User: A tryptophan lies amid other aromatic rings at this site, with lysines and arginines nearby. The target is a DNA alkylation repair enzyme from Lactobacillaceae, possibly just one domain of it, and the design is a 65-residue minibinder.

Target sequence: MLDFQFIGDPQNAQAMSAYMRNQFPFIGLKSPQRKTQEKPLLQQAKAWDQSQLLDAFAELYAKPEREYQYAALALARKYATRFNFDGIQTLARYVTVKSWWDTVDNLRPIFWIYLQHHYEDMPKVWALFFGQDDFWLRRVAITLQLSAKSETDLHLLTQAIEYDLITDEFFIQKAIGWALRQYARGNAQWVKAFIHAHPELSKLAVREASKHL

Starting binder: MRRFETIEDFKAFLQTPEGKDYFYFVKDLDPDFDDDDDEDLSYDEKLKKSIEDVEDFLDLYNYLQ

How does the binder sit?

Expert: Its second helix lies along the target's Tyr19 and reaches Trp101, while its third presents acidic side chains to the target's Lys174, Arg181 and Arg207. All structures and outcomes here are computed, and none is confirmed by experiment.

User: Take each candidate against the best design so far. Say we engineer aspartate 21 to valine and aspartate 53 to tyrosine into the binder. Gain, loss or no real change?

Expert: A large predicted loss. Binder Asp21 hydrogen-bonds to the target's Tyr19 and forms a salt bridge with Lys30, and valine can do neither. Binder Tyr53 also gives up a salt bridge, to the target's Arg181. This candidate alone cannot apportion the cost.

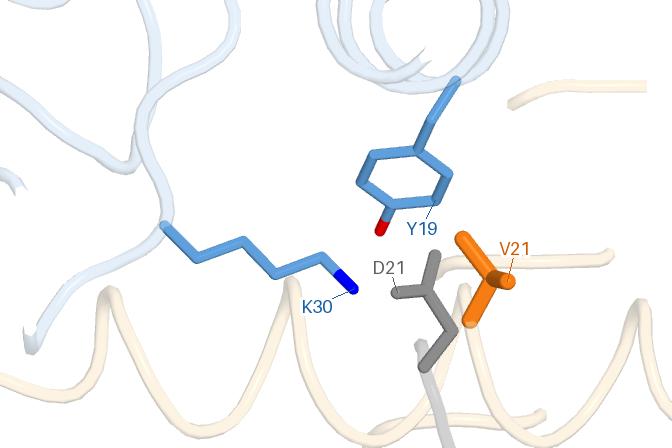
Aspartate 21 to valine, with the old side chain gray, the new one orange and the target's Tyr19 and Lys30 blue. Here and below, any dashes link polar atoms that lie close in one sampled model; the discussion ignores those that don't recur across predictions.

User: In short, what is the expected effect of tyrosine 22 to phenylalanine with aspartate 53 to tyrosine?

Expert: Essentially none is expected, so the starting design stays. Binder Phe22 still rests against the target's Tyr19, suggesting the hydroxyl is dispensable. Binder Tyr53 only grazes the target's Arg181, and its being tolerated here points to Val21 as the earlier problem.

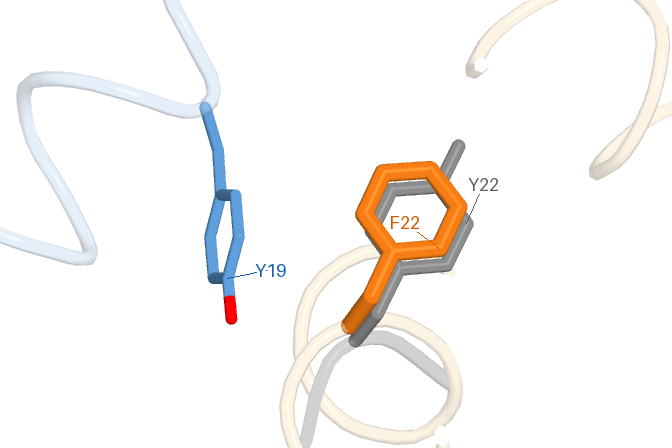
Tyrosine 22 to phenylalanine, beside the target's Tyr19.

User: What are phenylalanine 25 to asparagine and leucine 29 to valine likely to do to binding?

Expert: Diminish it, the prediction says. Binder Phe25 fills a hydrophobic patch formed by the target's Met16, Tyr19, Met20 and Phe26, whereas the small, polar asparagine touches only Tyr19. Binder Val29 keeps the backbone hydrogen bond to the target's Asn106 but falls short of Trp101. Either missing contact could be responsible.

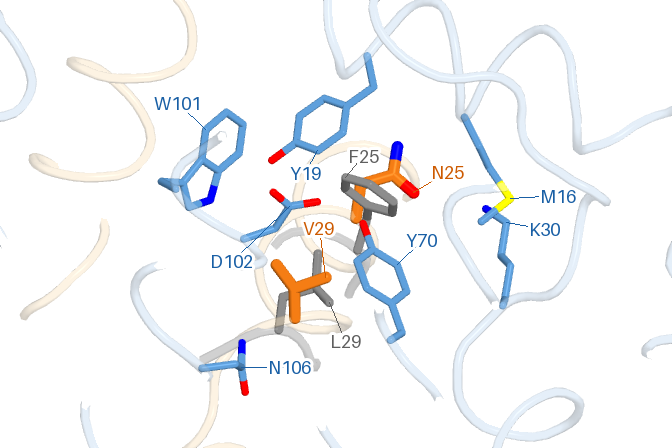
Phenylalanine 25 to asparagine and leucine 29 to valine, with the target's Met16, Tyr19, Tyr70 and Trp101.

User: Gain, loss or no change from glutamate 18 to tyrosine, aspartate 21 to tyrosine and leucine 29 to phenylalanine?

Expert: A large computed loss, with the binder settling differently. Its Phe29 leaves the target's Tyr70 and Trp101 for Met16, Tyr19 and Met20, the patch that binder Phe25 partly vacates. Binder Tyr21 loses the aspartate's polar bonds, and Tyr18 finds no lasting partner. The added rings seem to disturb the fit.

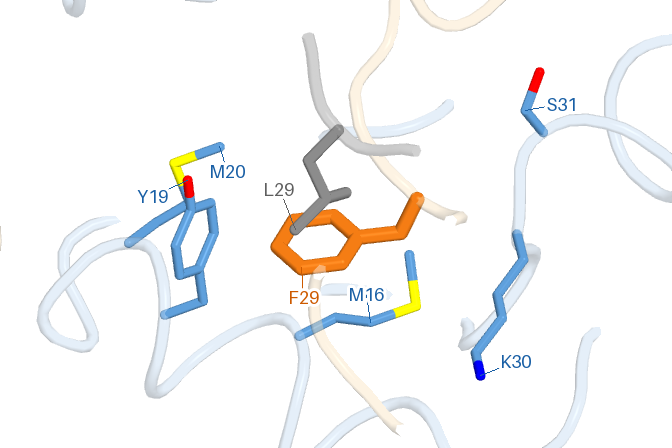
Leucine 29 to phenylalanine near the target's Met16, Tyr19 and Met20, with the old binder laid onto the new pose.

User: Label the candidate with aspartate 35 to glycine, aspartate 59 to methionine and tyrosine 63 to isoleucine as gain, loss or neutral.

Expert: A predicted loss. Binder Met59 trades salt bridges with the target's Lys174 and Arg207 for a nonpolar contact with Leu204. Binder Tyr63 nestles among the target's Arg21, Trp100, Phe170 and Phe171, of which isoleucine reaches only Phe170. These look costlier than losing binder Asp35, which hardly meets the target.

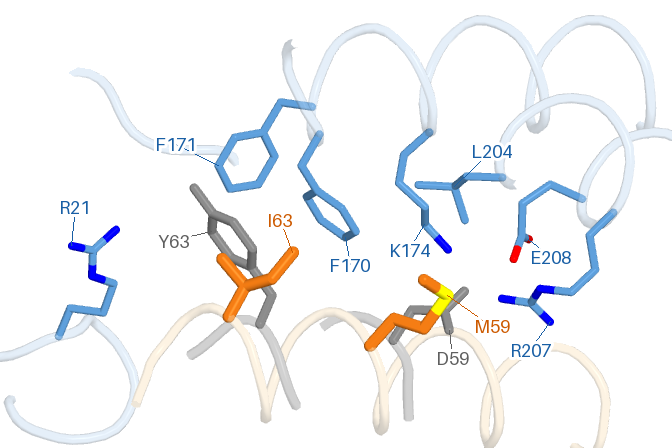
Aspartate 59 to methionine and tyrosine 63 to isoleucine, with the target's Arg21, Phe170, Lys174 and Arg207.

User: Suppose we put in aspartate 56 to histidine and leucine 60 to phenylalanine. Does binding change?

Expert: It is predicted to fall sharply. Binder Asp56 pairs with the target's Lys174, Arg181 and Lys211, while histidine manages only a hydrogen bond to Lys174. Binder Phe60 touches more of the target's aromatic cluster than leucine does, but that apparently cannot offset the lost charge, or it brings crowding of its own.

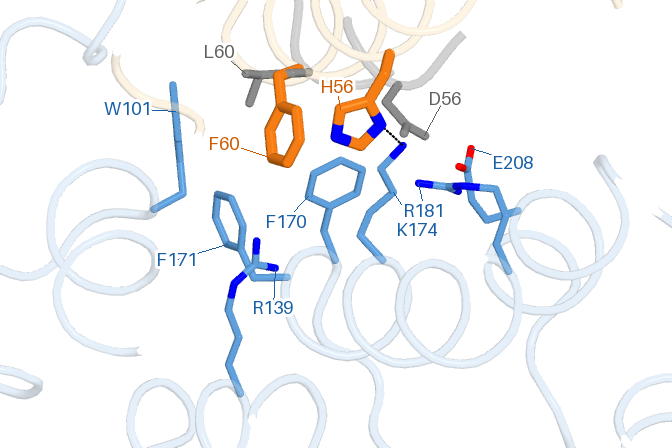
Aspartate 56 to histidine and leucine 60 to phenylalanine, with the target's Trp101, Phe171, Lys174 and Arg181.

User: What should I expect from aspartate 21 to methionine with aspartate 32 to arginine?

Expert: Expect much weaker binding. Binder Met21 touches the target's Ala15 and Tyr19 but lacks the hydrogen bond and the link to Lys30. Binder Arg32 leans on the target's Trp178, yet brings positive charge near Lys174, probably an unwelcome addition to so basic a surface.

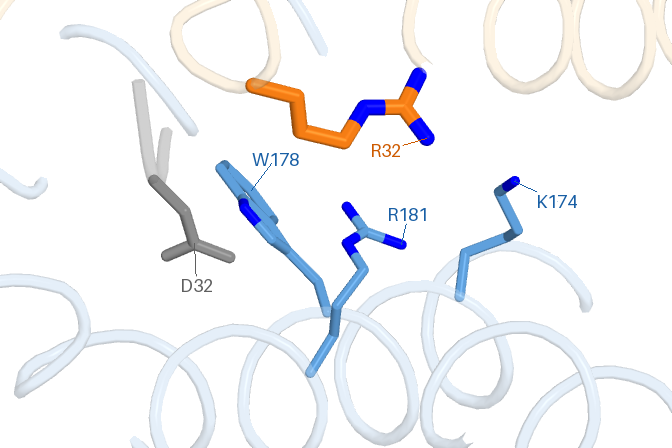
Aspartate 32 to arginine near the target's Lys174, Trp178 and Arg181, with the old binder laid onto the new pose.

User: What's the likely result of tyrosine 22 to methionine and leucine 29 to alanine?

Expert: Likely diminished binding, as modelled. Binder Met22 still meets the target's Tyr19. Binder Ala29 holds the backbone bond to the target's Asn106 and touches Asp102, but loses Tyr70 and Trp101. As with valine, short reach is a plausible cause, though the methionine may contribute.

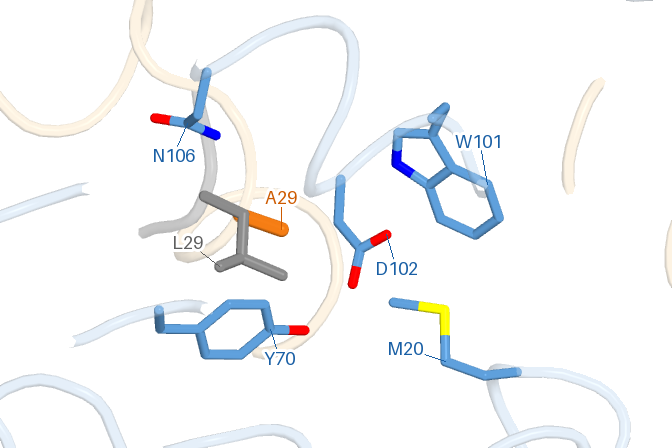
Leucine 29 to alanine, with the target's Tyr70, Trp101, Asp102 and Asn106.

User: Gain, loss or no change from glutamate 55 to lysine and leucine 60 to aspartate?

Expert: A predicted loss, and the binder moves. Its Lys55 lets go of the target's Arg207 and Lys211, whose charge it now shares. Binder Asp60 leaves the target's Trp101 and pairs with Lys174 and Arg207, the usual partners of binder Asp59. The helix seems to slip, losing the hold of its Glu52 on the target's Arg185 and His212.

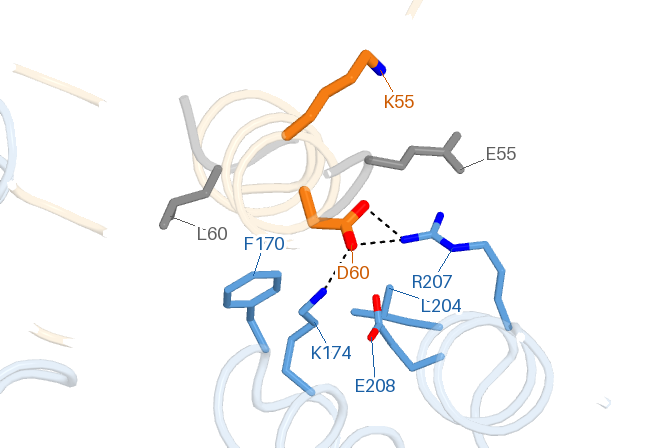
Glutamate 55 to lysine and leucine 60 to aspartate near the target's Lys174 and Arg207, with the old binder laid onto the new pose.

User: How would you label aspartate 21 to asparagine with leucine 60 to alanine?

Expert: As a computed loss. Binder Asn21 hydrogen-bonds to the target's Lys30, but without the charge pairing or the bond to Tyr19. Binder Ala60 no longer reaches the target's Trp101 and merely brushes Phe170. Both replacements remove something, so neither can be singled out.

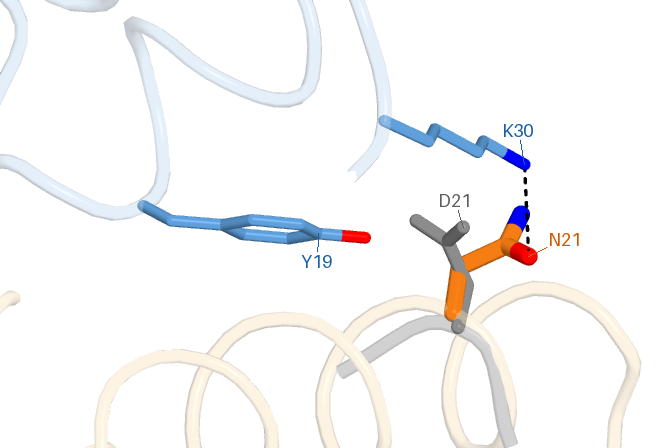
Aspartate 21 to asparagine, with the target's Tyr19 and Lys30.

User: Say we build in aspartate 28 to glutamine, aspartate 32 to tyrosine and tyrosine 63 to isoleucine. Gain, loss or no real change?

Expert: A large predicted loss, with no reliable placement of the binder, so new contacts cannot explain it. Beforehand, binder Asp28 touches the target's Ser31, and binder Asp32 skims Arg108 and Trp178. Binder Ile63 recurs from an earlier weakened candidate, which makes it a suspect.

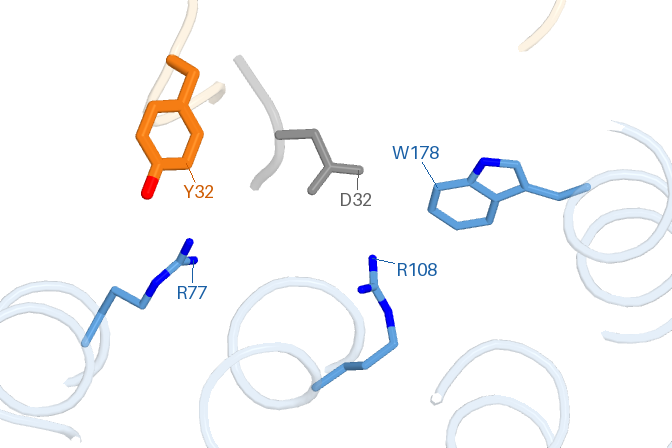
Aspartate 32 to tyrosine near the target's Arg108 and Trp178, with the candidate laid onto the earlier design's pose.

User: Briefly, what is expected from proline 31 to glutamate, aspartate 53 to tryptophan and aspartate 59 to asparagine?

Expert: Greatly diminished binding is expected, and again the modelled arrangement is too uncertain to read. Binder Pro31 normally sits against the target's Asp105, Asn106 and Pro109, where glutamate might be repelled by Asp105. The other replacements remove acids that pair with the target's Arg181, Lys174 and Arg207. The cause remains open.

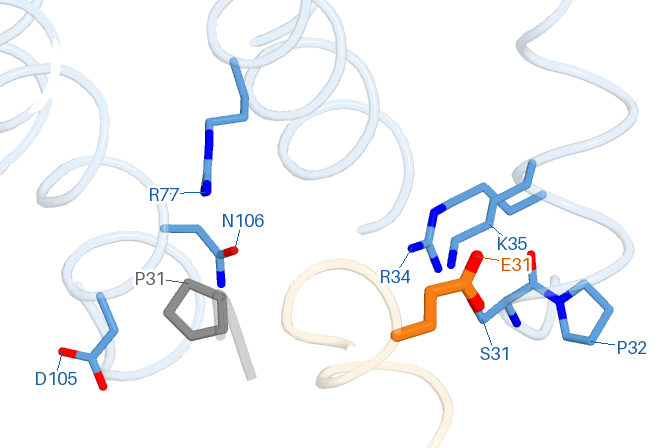
Proline 31 to glutamate near the target's Asp105 and Asn106, with the candidate laid onto the earlier design's pose.

User: What are isoleucine 51 to serine, glutamate 55 to glutamine and tyrosine 61 to tryptophan likely to do?

Expert: Enhance binding, by prediction, so all are carried forward in the best design so far. Binder Gln55 still lies against the target's Arg207, without glutamate's salt bridges, and binder Glu52 gains a backbone hydrogen bond to the target's Lys211. Binder Ser51 has no lasting contact, and Trp61 only grazes the target's Tyr19. The contacts do not clearly explain the gain.

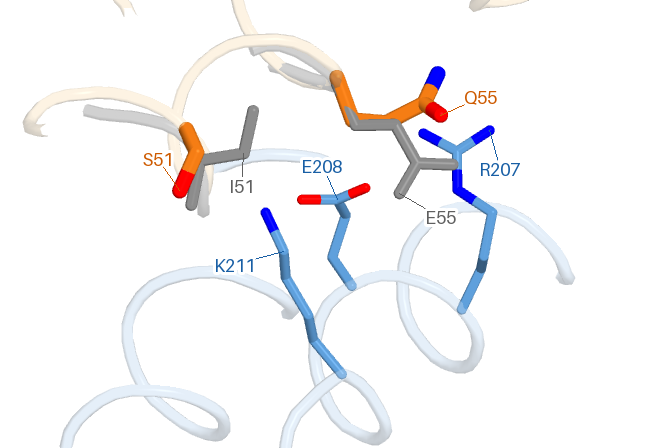
Glutamate 55 to glutamine and isoleucine 51 to serine, with the target's Arg207, Glu208 and Lys211.

User: Gain, loss or no change from proline 31 to isoleucine, aspartate 56 to tyrosine and leucine 64 to phenylalanine?

Expert: A large modelled loss. Binder Tyr56 touches the target's Lys174 but forfeits the salt bridges to it and Arg181, echoing the histidine candidate. Binder Ile31 loses the target's Asp105. Binder Phe64 adds contact with the target's Tyr19 and Trp100, while its neighbor Tyr63 comes away from the target's Arg21.

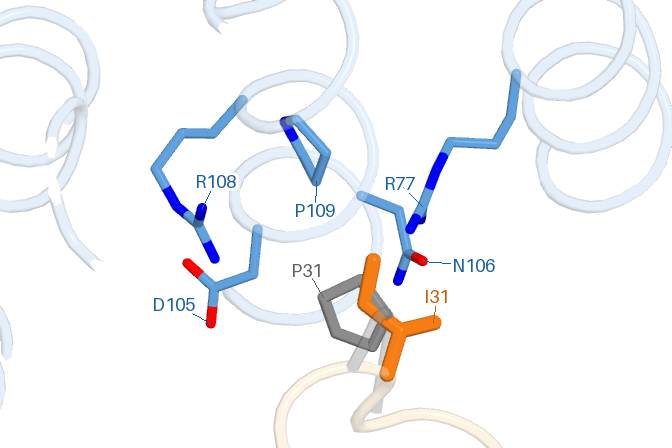
Proline 31 to isoleucine, with the target's Asp105, Asn106 and Pro109.

User: Label tyrosine 22 to phenylalanine with leucine 29 to asparagine: gain, loss or neutral?

Expert: Predicted neutral, and neither is kept. Binder Phe22 stays against the target's Tyr19. Binder Asn29, shaped much like leucine, still reaches the target's Trp101, keeps the backbone bond to Asn106 and hydrogen-bonds to Tyr70. Size and shape may matter more here than hydrophobicity.

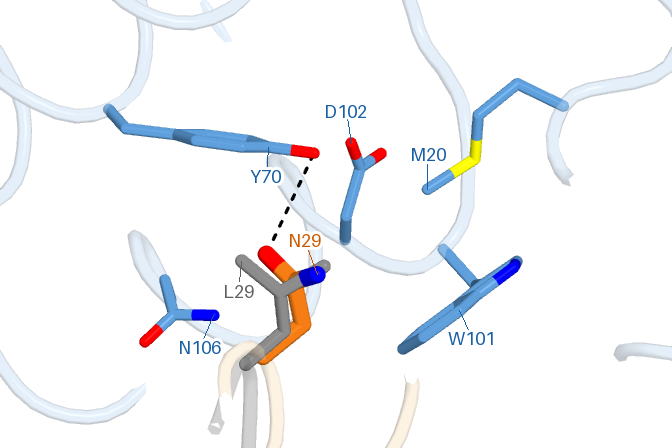
Leucine 29 to asparagine, with the target's Tyr70, Trp101, Asp102 and Asn106.

User: Suppose we introduce phenylalanine 33 to isoleucine and aspartate 53 to tyrosine. Does binding change?

Expert: A gain is predicted, and this becomes the best design so far. Binder Asp53 by now only skims the target's Lys211, so little is given up, and the tyrosine lightly meets Trp178, Arg181 and Gln182. Binder position 33 has no lasting target contact either way. The benefit may be indirect, since binder Asp32 now pairs with the target's Arg108 and rests on Trp178, and binder Glu52 pairs with Arg181. Neither replacement can take sole credit.

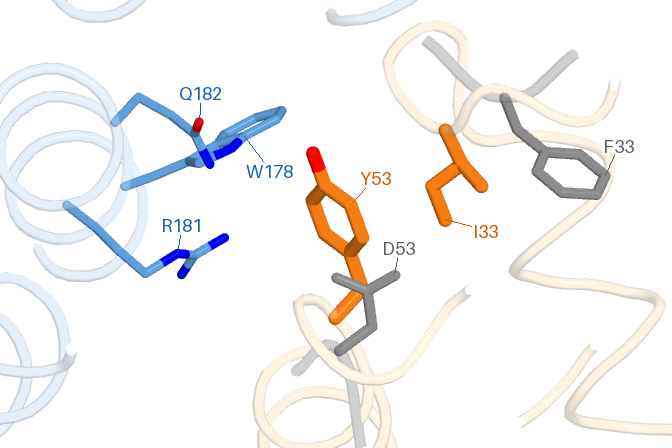
Aspartate 53 to tyrosine and phenylalanine 33 to isoleucine, with the target's Trp178, Arg181 and Gln182.

User: What is the expected effect of glutamate 18 to glutamine and tyrosine 22 to phenylalanine?

Expert: No real change is expected, so neither is adopted. Binder position 18 only brushes the target's Tyr19 before and after, and binder Phe22 preserves the ring contact with it.

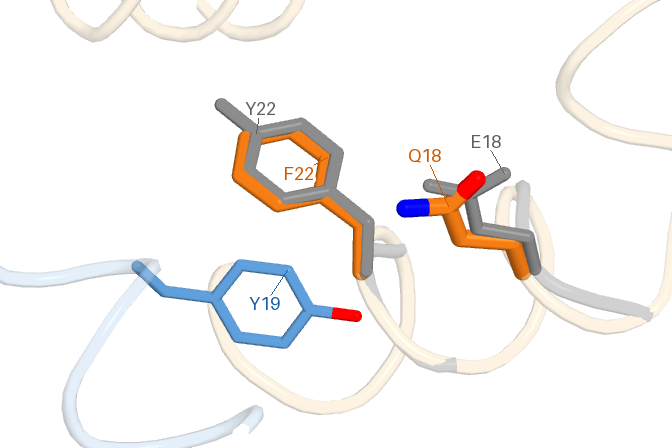
Tyrosine 22 to phenylalanine and glutamate 18 to glutamine, beside the target's Tyr19.

User: Which design is best overall, and what does this target want?

Expert: The one carrying Ile33, Ser51, Tyr53, Gln55 and Trp61. It is predicted to bind far better than the start, with a confidently modelled interface.

Final binder: MRRFETIEDFKAFLQTPEGKDYFYFVKDLDPDIDDDDDEDLSYDEKLKKSSEYVQDFLDLWNYLQ

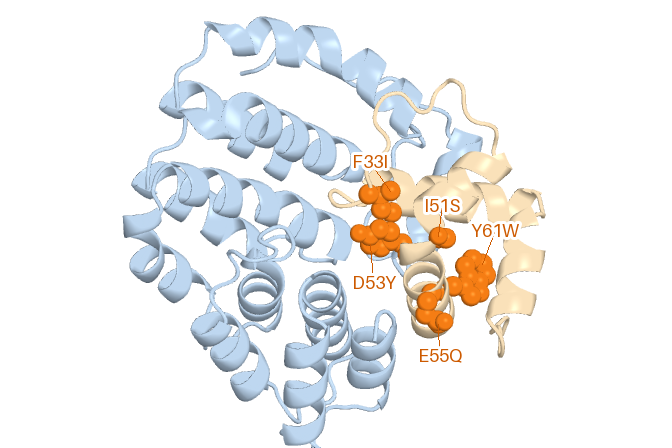
The whole final complex, with the target pale blue, the binder pale orange and the side chains that differ from the start as orange spheres.

The predictions favor acids facing the target's basic residues: binder Asp21 at Lys30, Asp32 at Arg108, Glu52 at Arg181 and Arg185, Asp56 at Lys174 and Arg181, and Asp59 at Lys174 and Arg207. Binder positions 53 and 55 can do without their charge.

They also favor well-fitted side chains on the target's aromatic patches: binder Phe25 among Met16, Tyr19, Met20 and Phe26, Leu60 against Trp101, and Tyr63 among Arg21, Trp100, Phe170 and Phe171. Binder position 29 suits leucine or asparagine, position 22 takes tyrosine or phenylalanine, and Pro31 is best left against the target's Asn106 and Pro109.

Since replacements come in groups, single-position lessons are inferences. With that caution, the predictions argue against removing the binder's acids at 21, 56 and 59, adding positive charge at 32 or 55, shrinking 25, 60 or 63, and making 29 much smaller or bulkier.